# Shaping a minibinder against a Twortvirinae terminal repeat-encoded protein

The target was a terminal repeat-encoded protein from an unclassified Twortvirinae bacteriophage, possibly just one domain of it.

Target sequence: MISRKDLFNRVDNSINNLTEEEIKHGEKILKKLDKRVKEVAYRGGDLVHFPFFIRPTLGTVKYVVDRLENLGYDVQVHDGDAGYYINIYLNKG

The binder was a 66-residue helical minibinder.

Starting sequence: QSLYEAAVKYYRLLKRSGGLPSSPRDLARRVFRLFLREFPNVFEEDDEDDFEDFEIFFQRVIKRLQ

The two are predicted to dock like this:
């Protein structure tokens, strides 16, 4: 019989696809977004537009978007002809 | 204006000035510095990760122009 601890470790690993590198990269992006959000809000703007030179991994983006949404932000990710970017809408809902 | 269009613009500006460095990394660095004038609040000159990402991106830009 598999132990409860080993079962939870298997479930946690199966559910959690984020690598340490993806979390670290996501935290760096969040730090830059924090600075950018504060700058845009200070000027009275309502849109933070954040483009990427290199498309981040899906895990990195999931980490960033999940954190922003948990903080109450309205977030949209775009991947298309105009490039890969995150928009944060600062309008009061 | 896209990141691609801005990179092409500053590459061509530098080329017209007759000052293209022979080193691909030096070329990317010079273009990046000019490029940052249009994106001052997103990318930072002294952030090595931003430059490393730009350098990879810029290689793709140059390849696409050829």
């Amino acid at each position: 019989m598999i132990s409860r601890k080993d079962l939870f470790n298997r479930v946690d690993n199966s559910i959690n696809n984020l690598t340490e590198e993806e979390i670290k990269h996501g935290e760096k992006i969040l730090k830059k977004l924090d600075k950018r959000v504060k700058e845009v809000a200070y000027r009275g703007g309502d849109l933070v537009h954040f483009p990427f030179f290199i498309r981040p991994t899906l895990g990195t983006v999931k980490y960033v978007v999940d954190r922003l949404e948990n903080l109450g932000y309205d977030v949209q990710v775009h991947d298309g002809d105009a490039g890969y970017y995150i928009n944060i809408y600062l309008n009061k809902g | 204006q896209s990141l691609y269009e801005a990179a092409v613009k500053y590459y061509r500006l530098l080329k017209r000035s007759g000052g293209l460095p022979s080193s691909p990394r030096d070329l990317a660095r010079r273009v990046f510095r000019l490029f940052l004038r249009e994106f001052p609040n997103v990318f930072e000159e002294d952030d090595e990760d931003d430059f490393e990402d730009f350098e990879i991106f810029f290689q793709r830009v140059i390849k696409r122009l050829q």

The site on the target combined a charged helical surface (K28, K32, K35, R36 and E39) with a largely hydrophobic stretch running from a strand (H49, F50, P51) into a loop (F52, F53, I54). At the start, binder residues L3, F32, F35, F43, D53, F54 and F57 gathered around target F53, while binder E44, D47, D49 and D50 formed salt bridges with the target's lysines.

All structures and outcomes here were computed, and none was tested experimentally. Each design was compared with the parent sequence, meaning the best one up to that point.

## The face around target F53

The first design carried F54W, in binder helix 3, where the phenylalanine had rested against target F53. With this substitution engineered in, the target was predicted to find the binder a far looser partner. The variant could not be placed on the target with confidence. The larger indole may have crowded a space suited to a phenyl ring.

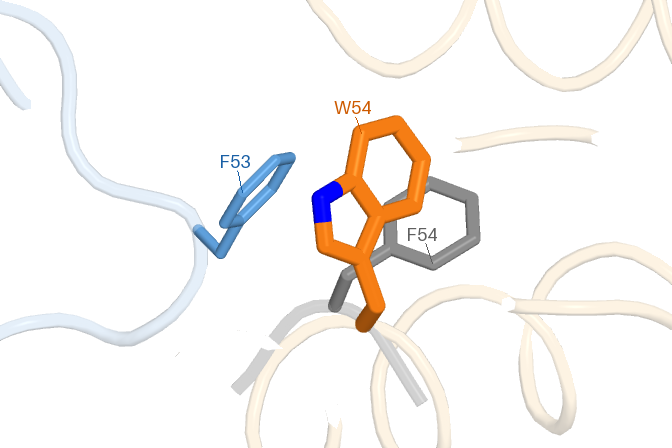
F54W near target F53, laid onto the parent's pose, with the old side chain gray, the new one orange and target residues blue. In every panel, a dashed line is a polar contact in that particular model; the text follows the consensus of the predictions, so the two can differ.

F54L replaced the same ring, and its contact with target F53, with a branched aliphatic group. It probably impaired binding severely, and no dependable pose emerged. Leucine is hydrophobic too, so the loss suggested that shape mattered here.

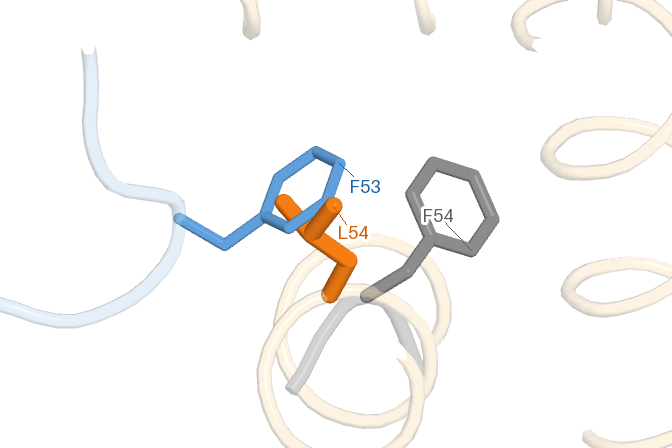
F54L beside target F53, laid onto the parent's pose.

L3P changed a leucine at the start of binder helix 1 that touched target P51 and F53. Once this variant was adopted, the binder was expected to hold the target more loosely. Its placement was uncertain, but proline lacks leucine's reach and constrains the backbone, and either could have disturbed the packing.

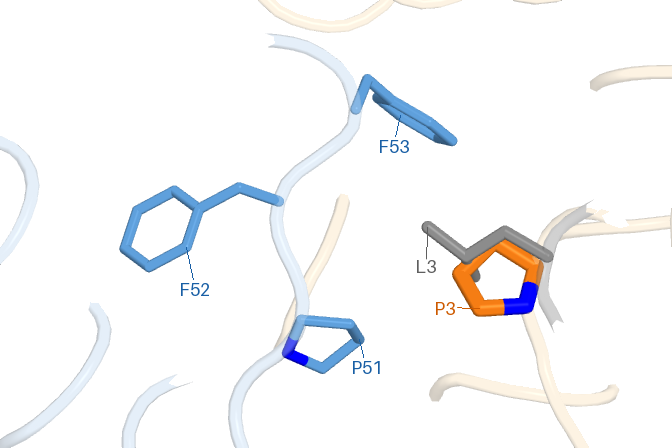
L3P with target P51, F52 and F53.

F54Y added just a hydroxyl to the binder ring that lay against target F53. Predicted binding went sharply down, again without a trustworthy pose. Aromatic character alone was evidently insufficient, perhaps because there was neither room nor a hydrogen-bonding partner for the hydroxyl.

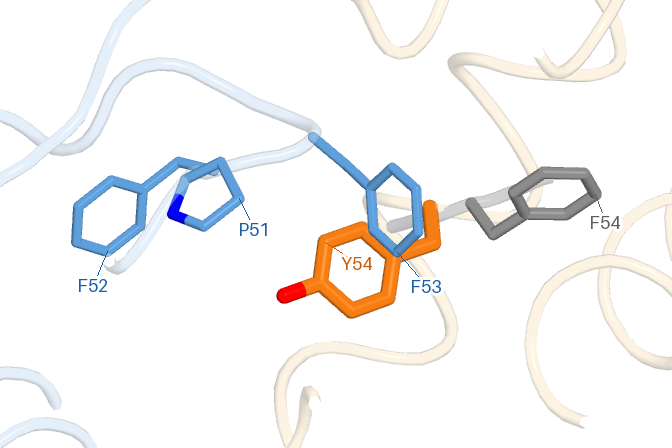
F54Y near target P51, F52 and F53, laid onto the parent's pose.

One turn further along helix 3, F57N replaced another binder ring in contact with target F53. With asparagine in place, computed binding fell steeply and the complex became ill defined. A short polar amide would be a poor stand-in for a broad nonpolar surface.

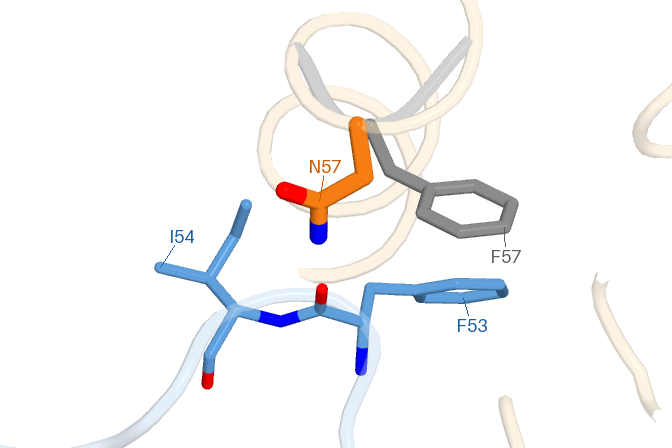
F57N near target F53 and I54, laid onto the parent's pose.

The next design combined L3R, F54Y and F57Y. All three original residues touched target F53, and L3 also reached target P51. The target was predicted to find this a much looser partner, with no settled orientation. F54Y had been very damaging alone, so this design said little about the other two.

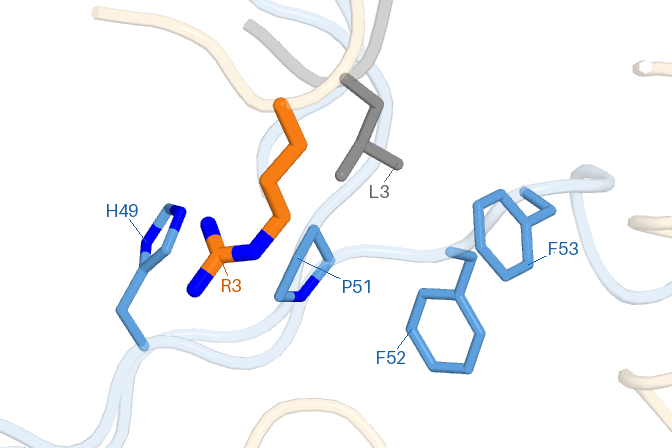
L3R near target H49, P51, F52 and F53, laid onto the parent's pose.

## The binder's loop and its flanking helices

N41A, F43E and I56F came together. In the binder's loop, N41 had touched target E39, and F43 had lain against target P51 and F53; in helix 3, I56 had met target I54. The combination probably weakened binding greatly, and left no reliable picture of the interface. A carboxylate in place of F43 was a plausible culprit in such nonpolar surroundings, but no design tested it alone.

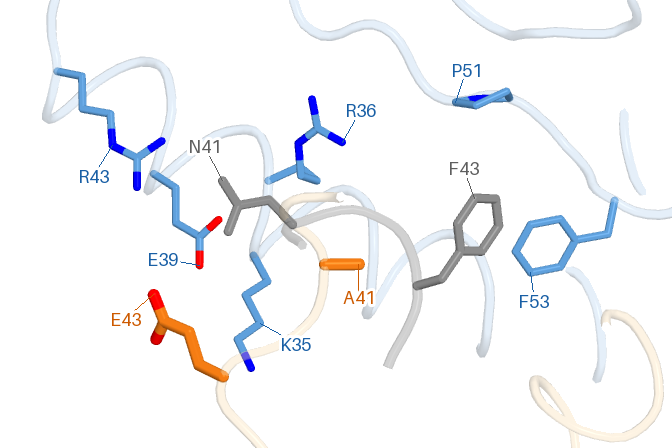
N41A and F43E with target K35, R36, E39, R43, P51 and F53.

F57L exchanged the helix 3 ring that met target F53 for a smaller hydrophobe. On adopting it, the binder was predicted to bind more loosely, though the loss was milder than with asparagine. The pose remained uncertain. Leucine presumably preserved some of the nonpolar packing without matching the ring's coverage.

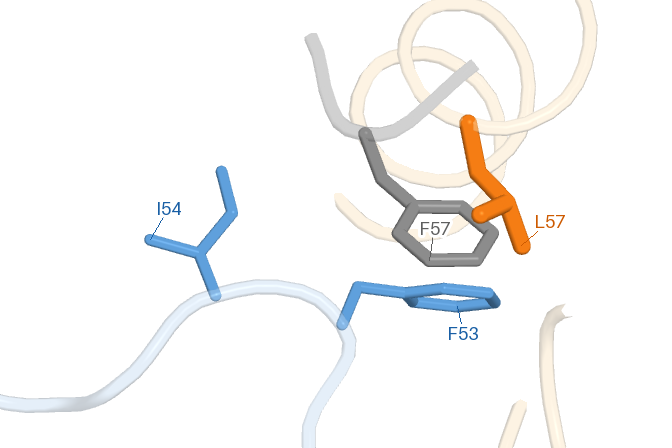
F57L with target F53 and I54.

F39Y altered a binder loop residue, just past helix 2, that had made no lasting contact with the target. Here predicted binding went up. The tyrosine now lay against target P51, and binder N41 picked up target K35, while binder D53 lost touch with target F53. Aromatic rings stack well on proline, so the gain may have come from extending the edge of the hydrophobic patch. F39Y was carried forward.

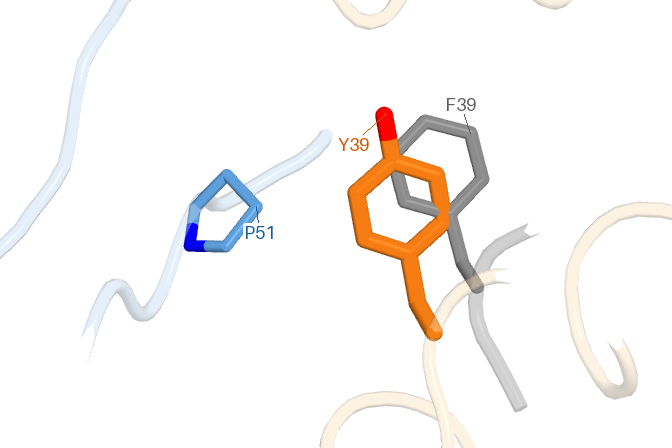
F39Y beside target P51.

L20K, F35L and R64K were then introduced together. Of the original residues, only F35, in binder helix 2, steadily touched the target, at F53. With all three in place, modelled binding rose. L35 kept that contact, and neither lysine engaged the target consistently. Elsewhere, binder P40 met target E39 and binder D53 regained target F53. The packing may have adjusted favorably, but the contacts did not reveal which substitution helped. All three joined the parent sequence.

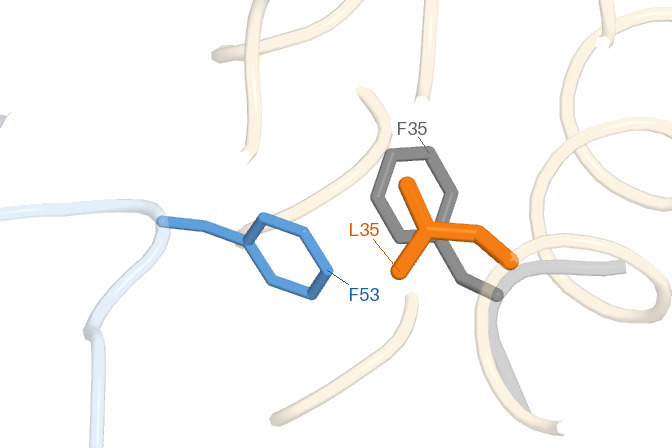
F35L beside target F53.

## Helix 3 and the loop facing the target's helix

In this new parent, F54V put a small, beta-branched side chain where the binder's ring met target F53. The target was expected to find the result a far looser partner, and no convincing pose was found. Valine would probably leave a cavity, and it is also a relatively poor helix former.

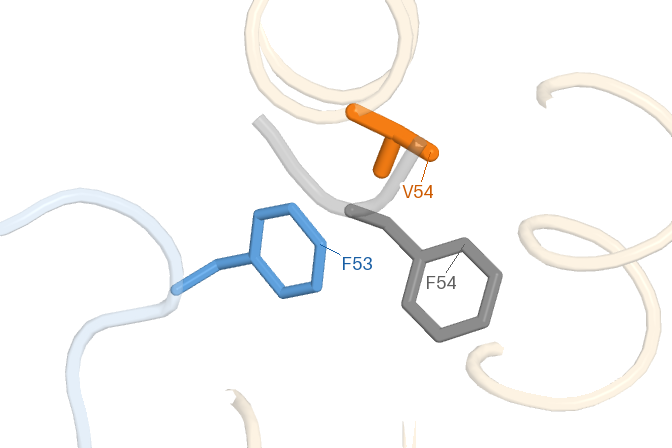
F54V beside target F53.

F54D swapped that same contact with target F53 for a short acidic side chain. It probably cost a great deal of binding, and the binder's position could not be established. Besides losing the ring, it would have put a charge among hydrophobic neighbors.

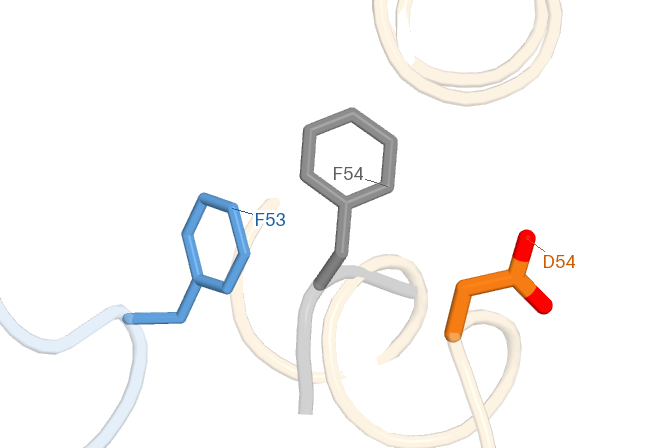
F54D near target F53, laid onto the parent's pose.

N41Y changed a binder loop residue that by now touched target K35 and R36 and hydrogen-bonded to target E39. Once this variant was adopted, the binder was predicted to grip the target more tightly. Y41 lay against all three residues, although the hydrogen bond was gone and binder P40 no longer touched target E39. These charged side chains have aliphatic stems, and a broad ring across them plausibly outweighed the lost polar interaction. N41Y was retained in the parent sequence.

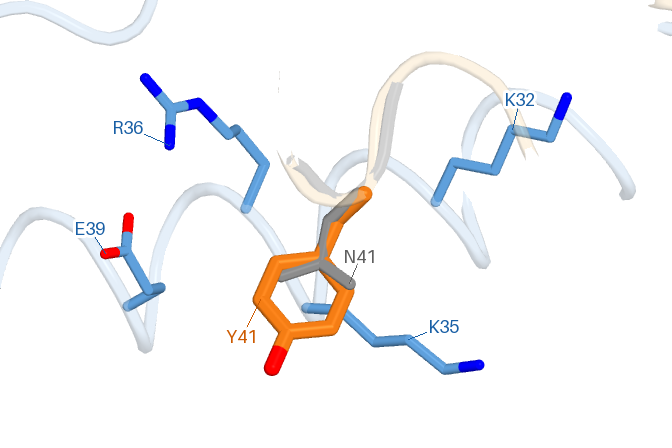
N41Y with target K32, K35, R36 and E39.

F57K placed a long, positively charged side chain at the helix 3 position whose ring touched target F53. Computed binding went a long way down, and the binder shifted on the target. K57 touched target F53 and I54, binder A7 reached target F53, binder V42 met target P51, and binder D50 paired with target K28. However, binder F32 and L35 came away from target F53, and binder S2 from target A82. The new contacts apparently could not make up for helix 2 leaving F53, which suggested that the ring at 57 helped hold the whole cluster in register.

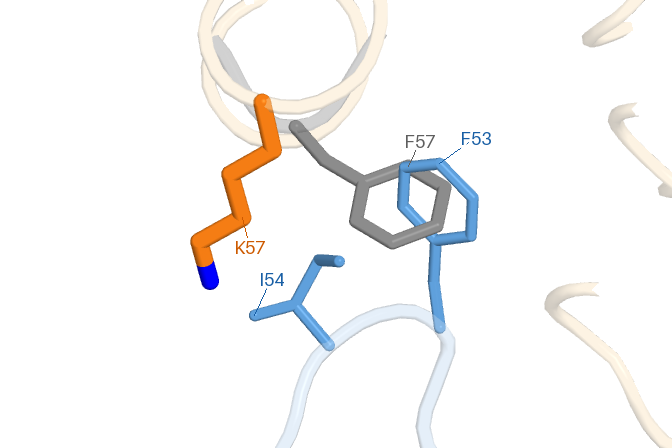
F57K with target F53 and I54, with the parent binder laid onto the new pose.

## Helix 1 and its neighbors at the hydrophobic patch

L3R was tried alone, replacing a binder leucine that now contacted target P51, F52 and F53. With arginine in place, predicted binding fell heavily and no secure pose remained. As with proline, the leucine's nonpolar fit was probably lost, this time with a bulky charged group to accommodate as well.

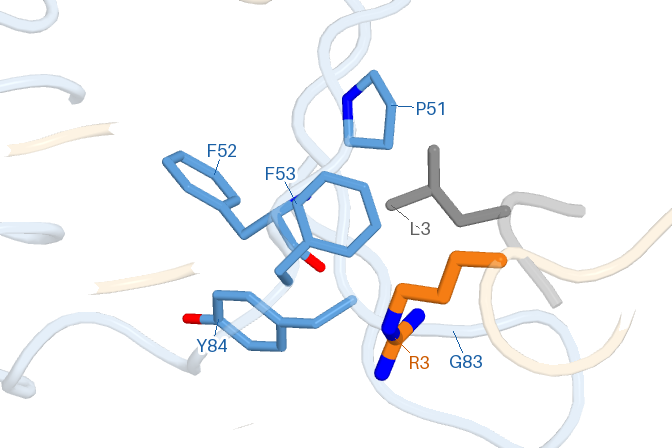
L3R with target P51, F52, F53, G83 and Y84.

F54W was revisited in the current parent, where binder F54 still rested on target F53. The target was again predicted to find it a much looser partner, with the pose unresolved. The gains elsewhere had apparently not made this position any more tolerant of a larger ring.

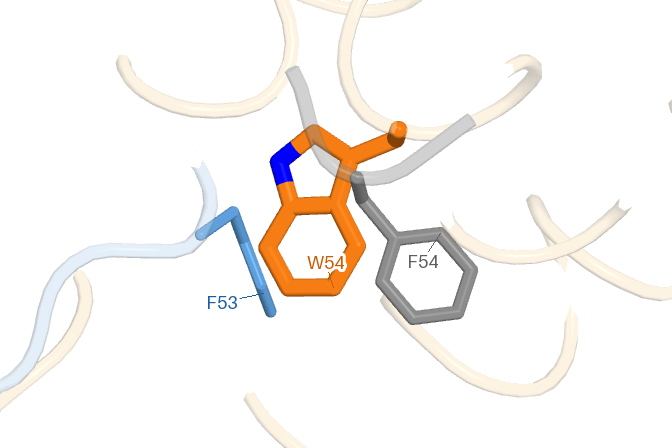
F54W near target F53, laid onto the parent's pose.

L3I, F32R and F54L together altered all three binder helices. Each original residue touched target F53, and L3 also met target P51 and F52. The set probably impaired binding badly, and gave no credible placement. F54L had already caused a large loss by itself, so neither the conservative L3I nor the charged F32R could be judged separately.

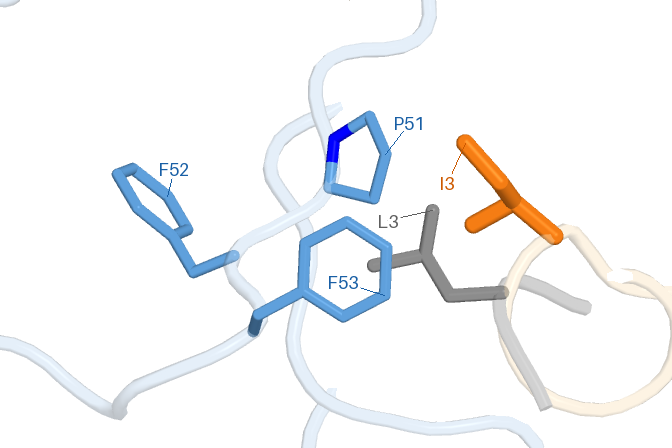
L3I with target P51, F52 and F53.

## What the target wants from a binder

The best design was the one that added N41Y to F39Y, L20K, F35L and R64K. Its interface was modelled with confidence, and its predicted binding was far better than that of the starting sequence.

Final sequence: QSLYEAAVKYYRLLKRSGGKPSSPRDLARRVFRLLLREYPYVFEEDDEDDFEDFEIFFQRVIKKLQ

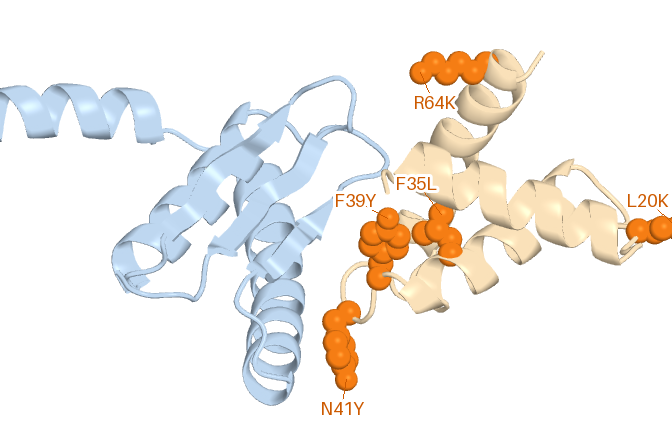
The final complex, with the target pale blue, the binder pale orange and the side chains that differ from the start as orange spheres.

The predictions favored a close-fitting hydrophobic cradle for target F53, built from binder L3, F32, L35, F43, F54 and F57. Position 54 needed phenylalanine, since larger, smaller, hydroxylated and charged replacements all fared far worse. Position 57 also preferred phenylalanine, with leucine less harmful than asparagine or lysine, and position 3 preferred leucine to proline or arginine. Leucine served at 35, while F32 and F43 were changed only in combinations, leaving their individual needs uncertain.

At the rim, the predictions favored tyrosine at binder 39, against target P51, and at binder 41, across target K35, R36 and E39. The best design also kept binder V42 on target F50 with a backbone hydrogen bond to target K32, binder I56 on target I54, and the acidic D47, D49 and D50 paired with target K28 and K32, though none of these was tested alone. Overall, the predictions favored adding aromatic contact at the edges while avoiding charge, polar groups and most changes of shape around target F53.